# Designing a minibinder against phosphohistidine phosphatase SixA

The binder covers two neighboring areas of SixA: a largely nonpolar patch formed by helices, and a group of loops and a strand carrying histidines and arginines. The binder is a helical protein of 80 residues with an acidic N-terminal tail. Every structure and binding effect described here, however plausible, is computed rather than measured.

Target sequence: MRRLMLLRHAKTETDAPSGRDQDRRLDDRGHKDAARMGDWIATHPPFPDTVLVSHAARARQTWDIAWEAMKDRVPPPQVEILPELYGADPAVILDTIRTATAPADPKQLLLVGHNPGMHEVALMLIGGGDPDGAKALGHNLPTAGLAIFDFDVKDWDDVAYRRGKLVLFVSPKLLR

Starting binder: DDDDDDEDEEMAEFAEAVAKKISDPDDFAEASAEILKERASERFQRAYALMFAFNFLDRHDPDVSLEGLGELILKRIANQ

The predicted pose of the binder on its target:
């Protein structure tokens, strides 16, 4: 059994001072939503063993703020910043998941990334599970939205489309 | 702004509306492709095609797969 958690970065400012998209930071709502999702994760075990984060400022901030909300209640995961997750296509995201066995061989894997690729992968992974969660995910994977899948596999390289059991879909909007 | 844009919300509304109106998968794919070609950013069109297809399958339970209907929508975008 392997658990995959897909988290879209939280809400951002329209622009960055540098003018570069990768440097756009979270806005005030994004800060609050990232903390809310960190608190949610900290109260719903099992917790991430490995966290793979896009190098975009907004993704790193989302993880950092979520972790700040978790750190007193959750063992620290291995965290890697991956440039290839910035604006990644579904194939790149799936490959990242399928190669996650090395180096840590996590049982619970969290990715923090971007649409459209994250939403595409989430939809294509669904093979069953929570029908209400699937309907909500079919509508959107919003900023700070979290999709949780279980796979009955021995290694991450056995993860495939249509094989994920959607355990839960949660977002700041749904938690209000 | 591309990660928080109103486009995602607009497309979700269209996907639901088209799925409510149209029960034939070929007609659905044609209508969906027209909307996506006209209103969606090119780099998001594949994700939205999958979202449109997902909403259709959720409502109608047709003899087509998610991937198959998504590809049909994309093919019609390319042919318009």
């Amino acid at each position: 059994m392997r658990r995959l958690m897909l988290l879209r970065h939280a809400k951002t400012e329209t622009d960055a001072p540098s003018g570069r998209d990768q440097d756009r930071r979270l806005d005030d709502r994004g800060h609050k939503d990232a903390a809310r999702m960190g608190d949610w994760i900290a109260t719903h075990p099992p917790f991430p063993d490995t966290v793979l984060v896009s190098h975009a400022a907004r993704a790193r901030q989302t993880w950092d703020i979520a972790w700040e909300a978790m750190k007193d209640r959750v063992p620290p995961p291995q965290v890697e910043i991956l440039p290839e997750l910035y604006g990644a296509d579904p194939a790149v995201i799936l490959d990242t998941i399928r190669t996650a066995t090395a180096p840590a061989d996590p049982k619970q894997l969290l990715l923090v990334g971007h649409n459209p690729g994250m939403h595409e992968v989430a939809l294509m992974l669904i093979g069953g599970g929570d029908p209400d969660g699937a309907k909500a995910l079919g509508h959107n994977l919003p900023t700070a939205g979290l999709a949780i899948f279980d796979f009955d596999v021995k290694d991450w390289d056995d993860v495939a489309y249509r094989r994920g059991k959607l355990v839960l879909f949660v977002s700041p909007k749904l938690l209000r | 702004d591309d990660d928080d844009d109103d486009e995602d919300e607009e497309m979700a509304e269209f996907a639901e509306a088209v799925a409510k109106k149209i029960s034939d998968p070929d007609d659905f794919a044609e209508a969906s492709a027209e909307i996506l070609k006209e209103r969606a950013s090119e780099r998001f069109q594949r994700a939205y095609a999958l979202m449109f297809a997902f909403n259709f399958l959720d409502r109608h339970d047709p003899d087509v797969s998610l991937e198959g209907l998504g590809e049909l929508i994309l093919k019609r975008i390319a042919n318009q």

At the start, binder helix 3 lies across target Pro116, His119, Glu120, Leu123 and Met124. Helix 1 meets target His139 and Asn140, and the tail reaches target Arg24. Each trial makes swaps in the binder and is compared with the baseline, the best design so far.

## The helices and the C-terminus

Q: Trial 1 makes V18L/Q80L, in helix 1 and at the C-terminus. What happens?

A: The pair is computed to be favorable and enters the baseline. Neither position holds a contact with the target before or after. Binder Arg46 gains a salt bridge to target Asp89, and binder Asp3 leaves target His9, but any link to these swaps is unexplained.

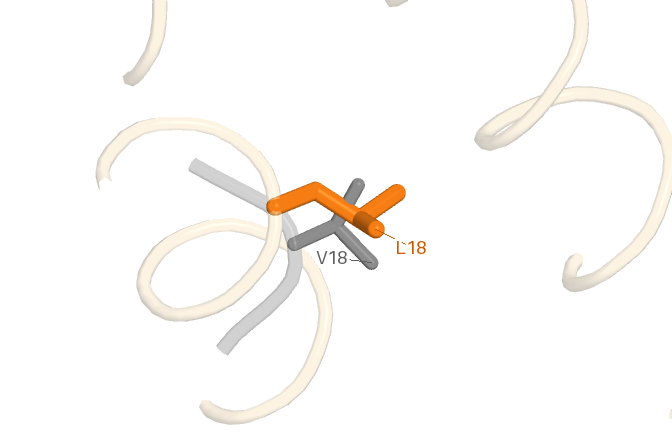
V18L has no target residue near enough to draw; close-ups show old side chains in gray, new ones in orange and target residues in blue. These views use one predicted model apiece and draw its polar contacts as dashes; the text follows the consensus of the predictions, so the two can differ.

Q: Trial 2 makes A12Q in helix 1. How does it fare?

A: It is predicted to be severely damaging and is dropped. Both alanine and glutamine rest against target His139. The longer, polar side chain may fit poorly where a methyl group suffices.

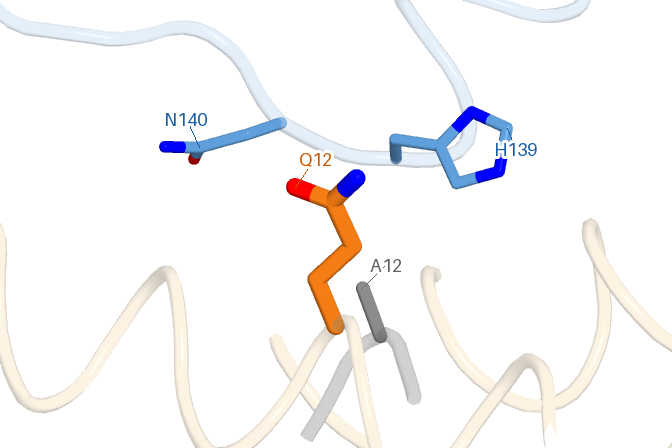
A12Q, with target His139 and Asn140.

Q: What does L50A, in helix 3, do in trial 3?

A: The swap is computed to be highly unfavorable, so leucine stays. Binder Leu50 spans target Glu120 and Met124, whereas alanine reaches only Glu120. Shortening it probably leaves a gap in the nonpolar packing.

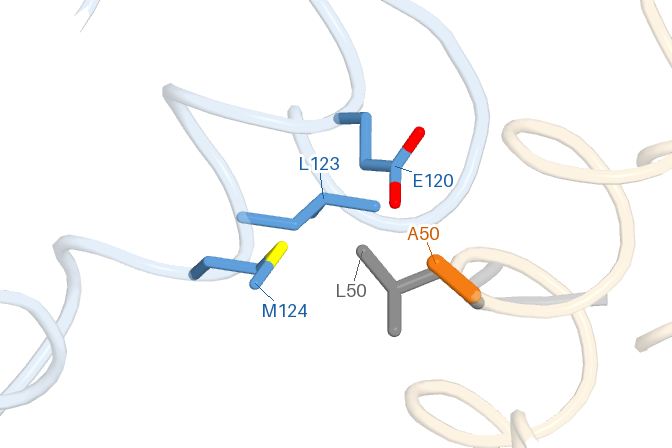
L50A, with target Glu120, Leu123 and Met124.

Q: Trial 4 makes A47L, a turn earlier in helix 3. What follows?

A: This is predicted to be advantageous and joins the baseline. Leucine keeps alanine's contacts with target Pro116 and Glu120 and also reaches His119. Filling that space seems to outweigh the polar contacts lost by binder Asp2 and Asp5.

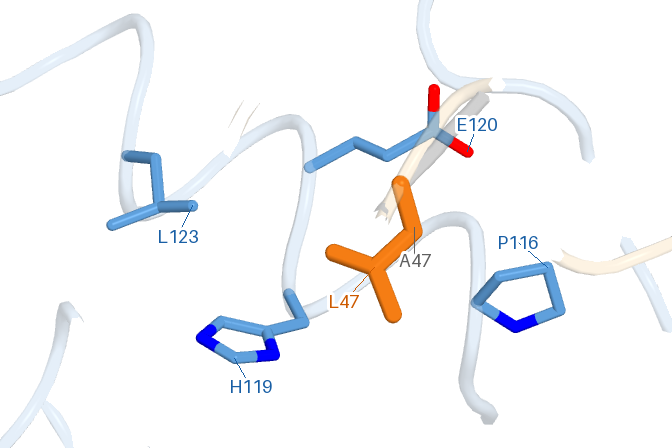
A47L, with target Pro116, His119, Glu120 and Leu123.

## Helix 3 and its neighbors

Q: Trial 5 combines R43W in helix 3 with L66T in helix 4. What is the result?

A: R43W/L66T is predicted to be very damaging and is discarded. Binder Arg43 hydrogen-bonds to the backbone of target Asn115, while tryptophan lies against Met124 instead. Threonine loses binder Leu66's faint contact with target Leu123, Met124 and Arg162. The binder settles differently, pulling its Leu50 off target Glu120 and Met124. Either swap could be responsible.

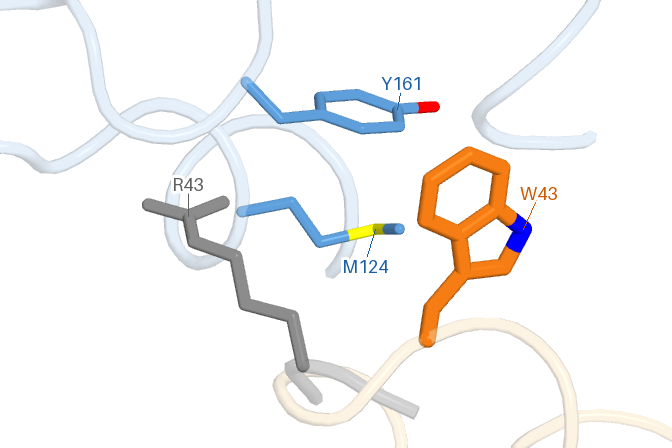
R43W, with target Met124 and Tyr161 and the old binder overlaid on the new pose.

Q: How does D8T/F44Y, in helices 1 and 3, fare in trial 6?

A: It is computed to be strongly favorable, and both swaps enter the baseline. Binder Asp8 only grazes target Arg8, His139 and Asn140, whereas threonine sits against Asn140. Tyrosine keeps phenylalanine's contact with target Pro116 but lets go of Asn115. In the tail, Asp3 gains a hydrogen bond to the backbone of target Thr12, and Asp5 one to Asn140. A better-seated tail may explain the gain, though neither swap can be credited alone.

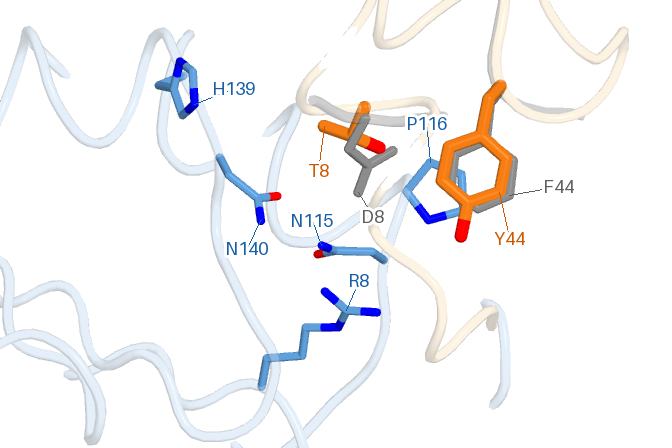
D8T/F44Y, with target Arg8, Asn115, Pro116, His139 and Asn140.

Q: Trial 7 makes M51R/F54Y, both in helix 3. What happens?

A: The pair is computed to be very unfavorable and is not kept. Binder Met51 lies against target His119 and His139; arginine stays on His119 and hydrogen-bonds to the His139 backbone. Binder Phe54 nestles among target Leu123, Ile126, Ala134 and Gly138, and tyrosine loses Ala134. Tail hydrogen bonds to target Arg8 and Thr12 also disappear. Burying a charge or a hydroxyl in this greasy area may be costly.

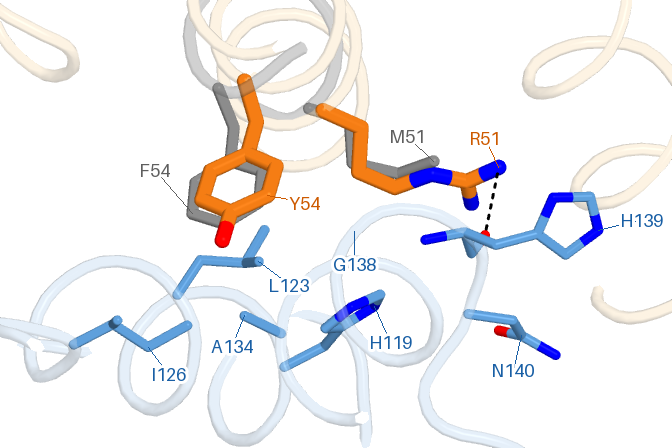
M51R/F54Y, with target His119, Leu123, Ile126, Ala134, Gly138 and His139.

## The tail, loops and outer positions

Q: Trial 8 makes D1S at the tip of the tail. What is the effect?

A: It is predicted to be tolerated, without a gain, so the baseline stands. Binder Asp1 hydrogen-bonds to target His9 and touches His114, while serine only brushes Arg24. The tip's contacts appear dispensable.

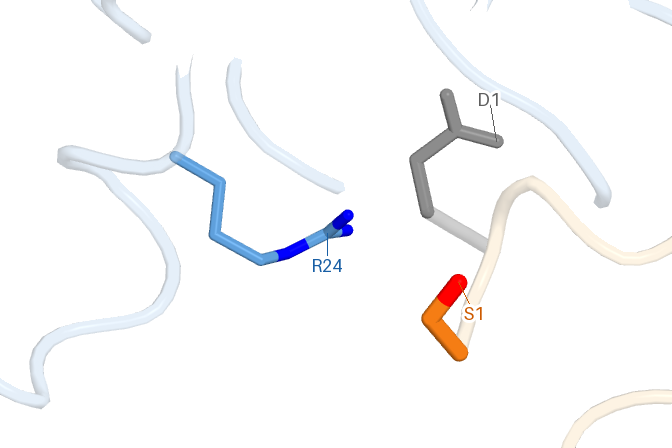
D1S, with target Arg24 and the old binder overlaid on the new pose.

Q: What about S41P/N55I, in a loop and helix 3, in trial 9?

A: The pair is computed to be neutral and is not adopted. Binder position 41 stays clear of the target. Binder Asn55 hydrogen-bonds to the backbone of target Gly138, and isoleucine trades that bond for packing against His139.

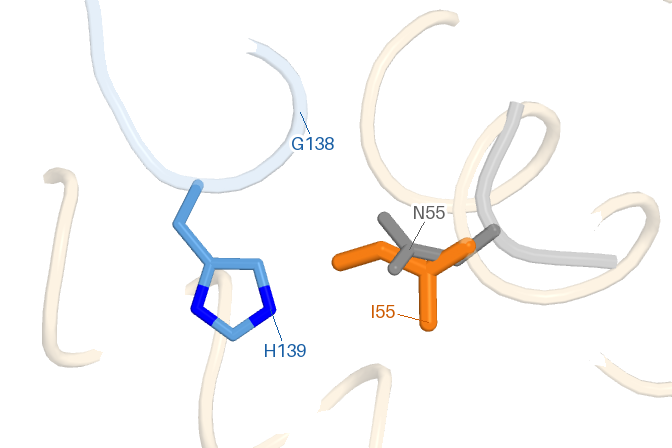
N55I, with target Gly138 and His139.

Q: Trial 10 makes E34K/S65T, in helix 2 and a loop. How does it compare?

A: These swaps are predicted to be tolerated and leave the baseline unchanged. Neither site engages the target before or after, which probably explains why even a charge reversal matters little.

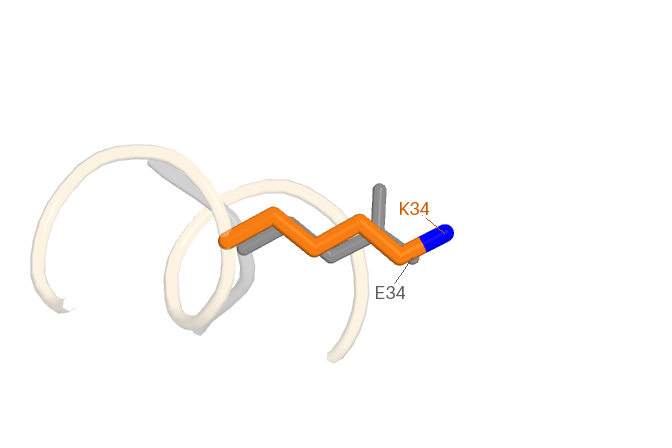
E34K, with no target residue near enough to draw.

Q: What does N55I do by itself, in trial 11?

A: Alone it is also computed to be neutral, and asparagine stays. The hydrogen bond to target Gly138 again gives way to contact with His139, which binder Glu16 now reaches too. The exchange looks roughly even.

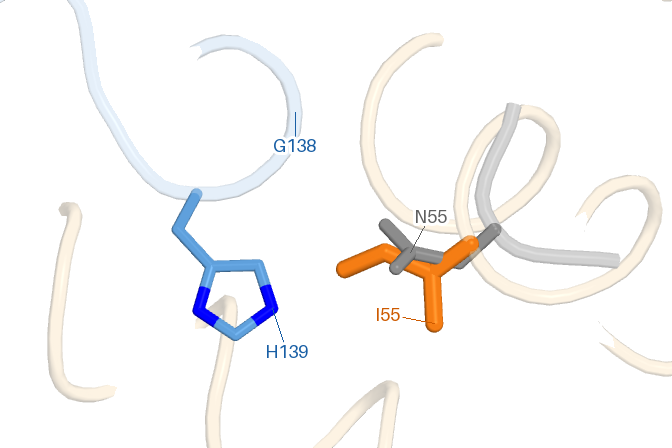
N55I, with target Gly138 and His139.

Q: Trial 12 makes D63P in a loop. What follows?

A: Proline is predicted to be tolerated but brings no benefit and is left out. Neither side chain holds on to the target, and the loop apparently accepts the stiffer residue.

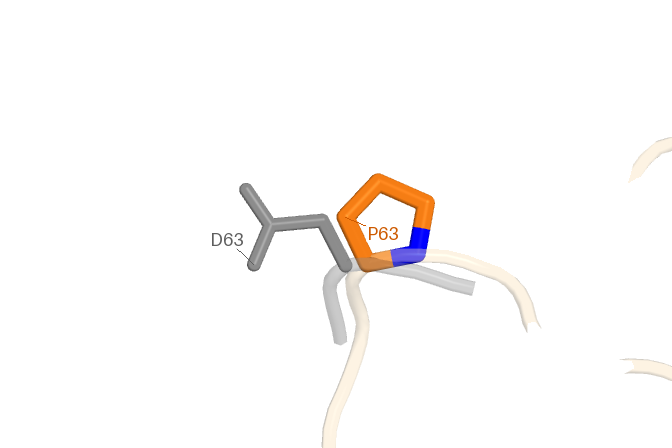
D63P, with no target residue near enough to draw.

## Helix 3 and the N-terminal region

Q: Trial 13 makes Y44W/M51F in helix 3. What is the result?

A: The pair is predicted to be strongly damaging and is dropped. Tryptophan adds target Asn115 to tyrosine's contact with Pro116, and phenylalanine adds target Leu123 to methionine's His119 and His139. Yet binder Asp3 loses its hold on target Thr12. The bulkier side chains may disturb the overall fit, so extra contacts need not help.

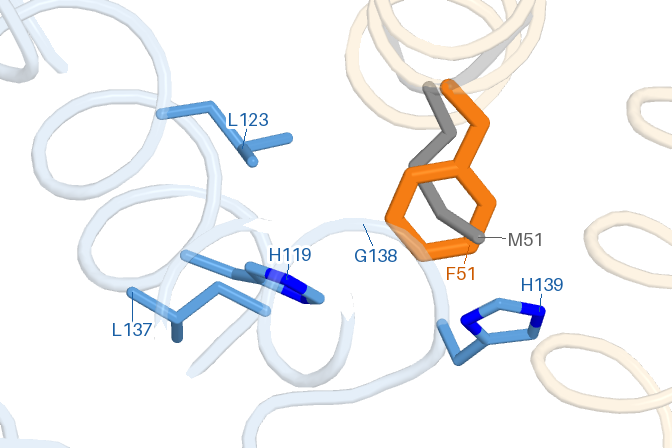
M51F, with target His119, Leu123, Leu137, Gly138 and His139.

Q: How does D1E/R43I, in the tail and helix 3, fare in trial 14?

A: It is computed to be highly unfavorable and is discarded. Glutamate loses aspartate's contacts with target His9 and His114. Isoleucine loses arginine's now light touch on target Asn115 and Pro116. The binder repositions, and its Asp3 leaves target Thr12 and Arg24. Since position 1 tolerates serine and trial 5 also moves the binder, losing Arg43 is the likelier cause, though it is never tested alone.

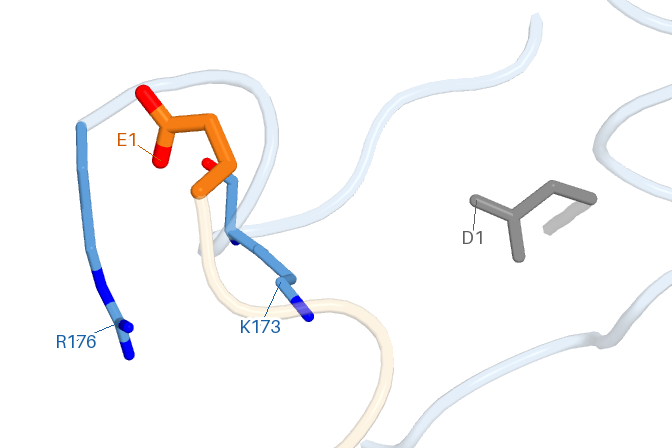
D1E, with target Lys173 and Arg176 and the old binder overlaid on the new pose.

Q: Trial 15 makes D5S/E16K, in the tail and helix 1. What happens?

A: The pair is computed to be unfavorable, so the baseline holds. Serine forfeits binder Asp5's salt bridge to target Arg8 and hydrogen bond to Asn140, although binder Asp4 takes over the bridge. Binder Glu16 has no lasting contact, and lysine merely skims target His139. Removing negative charge near this basic surface may hurt, through either swap.

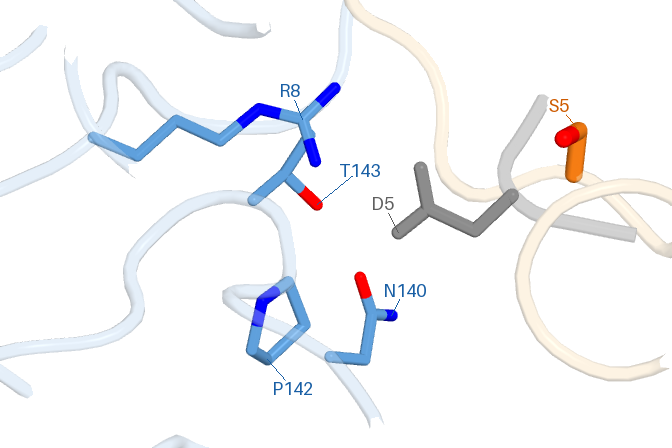
D5S, with target Arg8, Asn140, Pro142 and Thr143.

Q: What does D1K/E16D, in the tail and helix 1, do in trial 16?

A: It is predicted to be tolerated, with no gain, and is not adopted. Lysine gives up target His9 and His114 and only grazes Asp21 and Arg24. Binder Asp16, unlike glutamate, hydrogen-bonds to target His139. The effects may be small or may cancel.

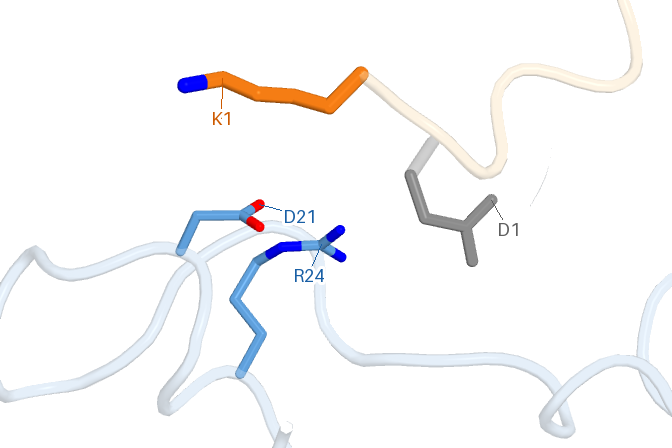
D1K, with target Asp21 and Arg24 and the old binder overlaid on the new pose.

## The whole interface

The best design comes from trial 6 and carries D8T/V18L/F44Y/A47L/Q80L. It is computed to be far more favorable than the start, with a confidently predicted interface.

Final binder: DDDDDDETEEMAEFAEALAKKISDPDDFAEASAEILKERASERYQRLYALMFAFNFLDRHDPDVSLEGLGELILKRIANL

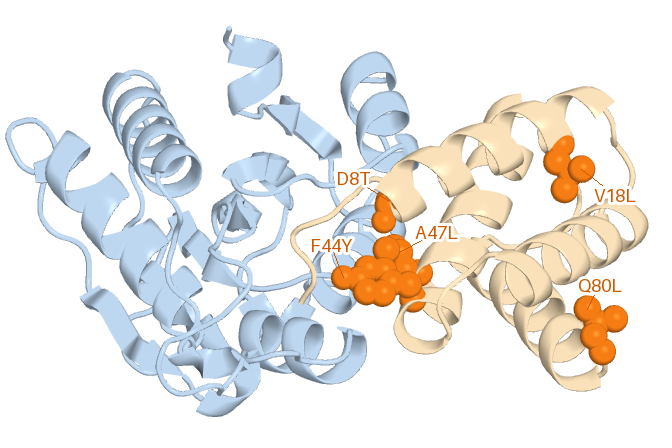
The final complex, with the target in pale blue, the binder in pale orange and side chains that differ from the start as orange spheres.

The predictions favor a snug nonpolar face on binder helix 3. Leu47 covers target Pro116, His119 and Glu120, and Leu50 reaches target Leu123 and Met124. Flexible Met51 lies between target His119 and His139, and Phe54 sits by target Ile126 and Ala134. At the edge, binder Arg46 pairs with target Asp89 and Glu120, and binder Tyr44 rests on target Pro116.

On helix 1 they favor a small Ala12 against target His139, and Thr8, as tested with Tyr44, against target Asn140. In the tail, acidic Asp3 and Asp5 suit target Arg24 and Arg8. Binder positions 1, 34, 41, 55, 63 and 65 accept some variation.

The predictions argue against shrinking binder Leu50 or lengthening Ala12 to glutamine. Less certainly, because these swaps come in pairs, they discourage replacing binder Arg43 or Asp5, adding polar groups at positions 51 and 54, or crowding positions 44 and 51 with larger rings.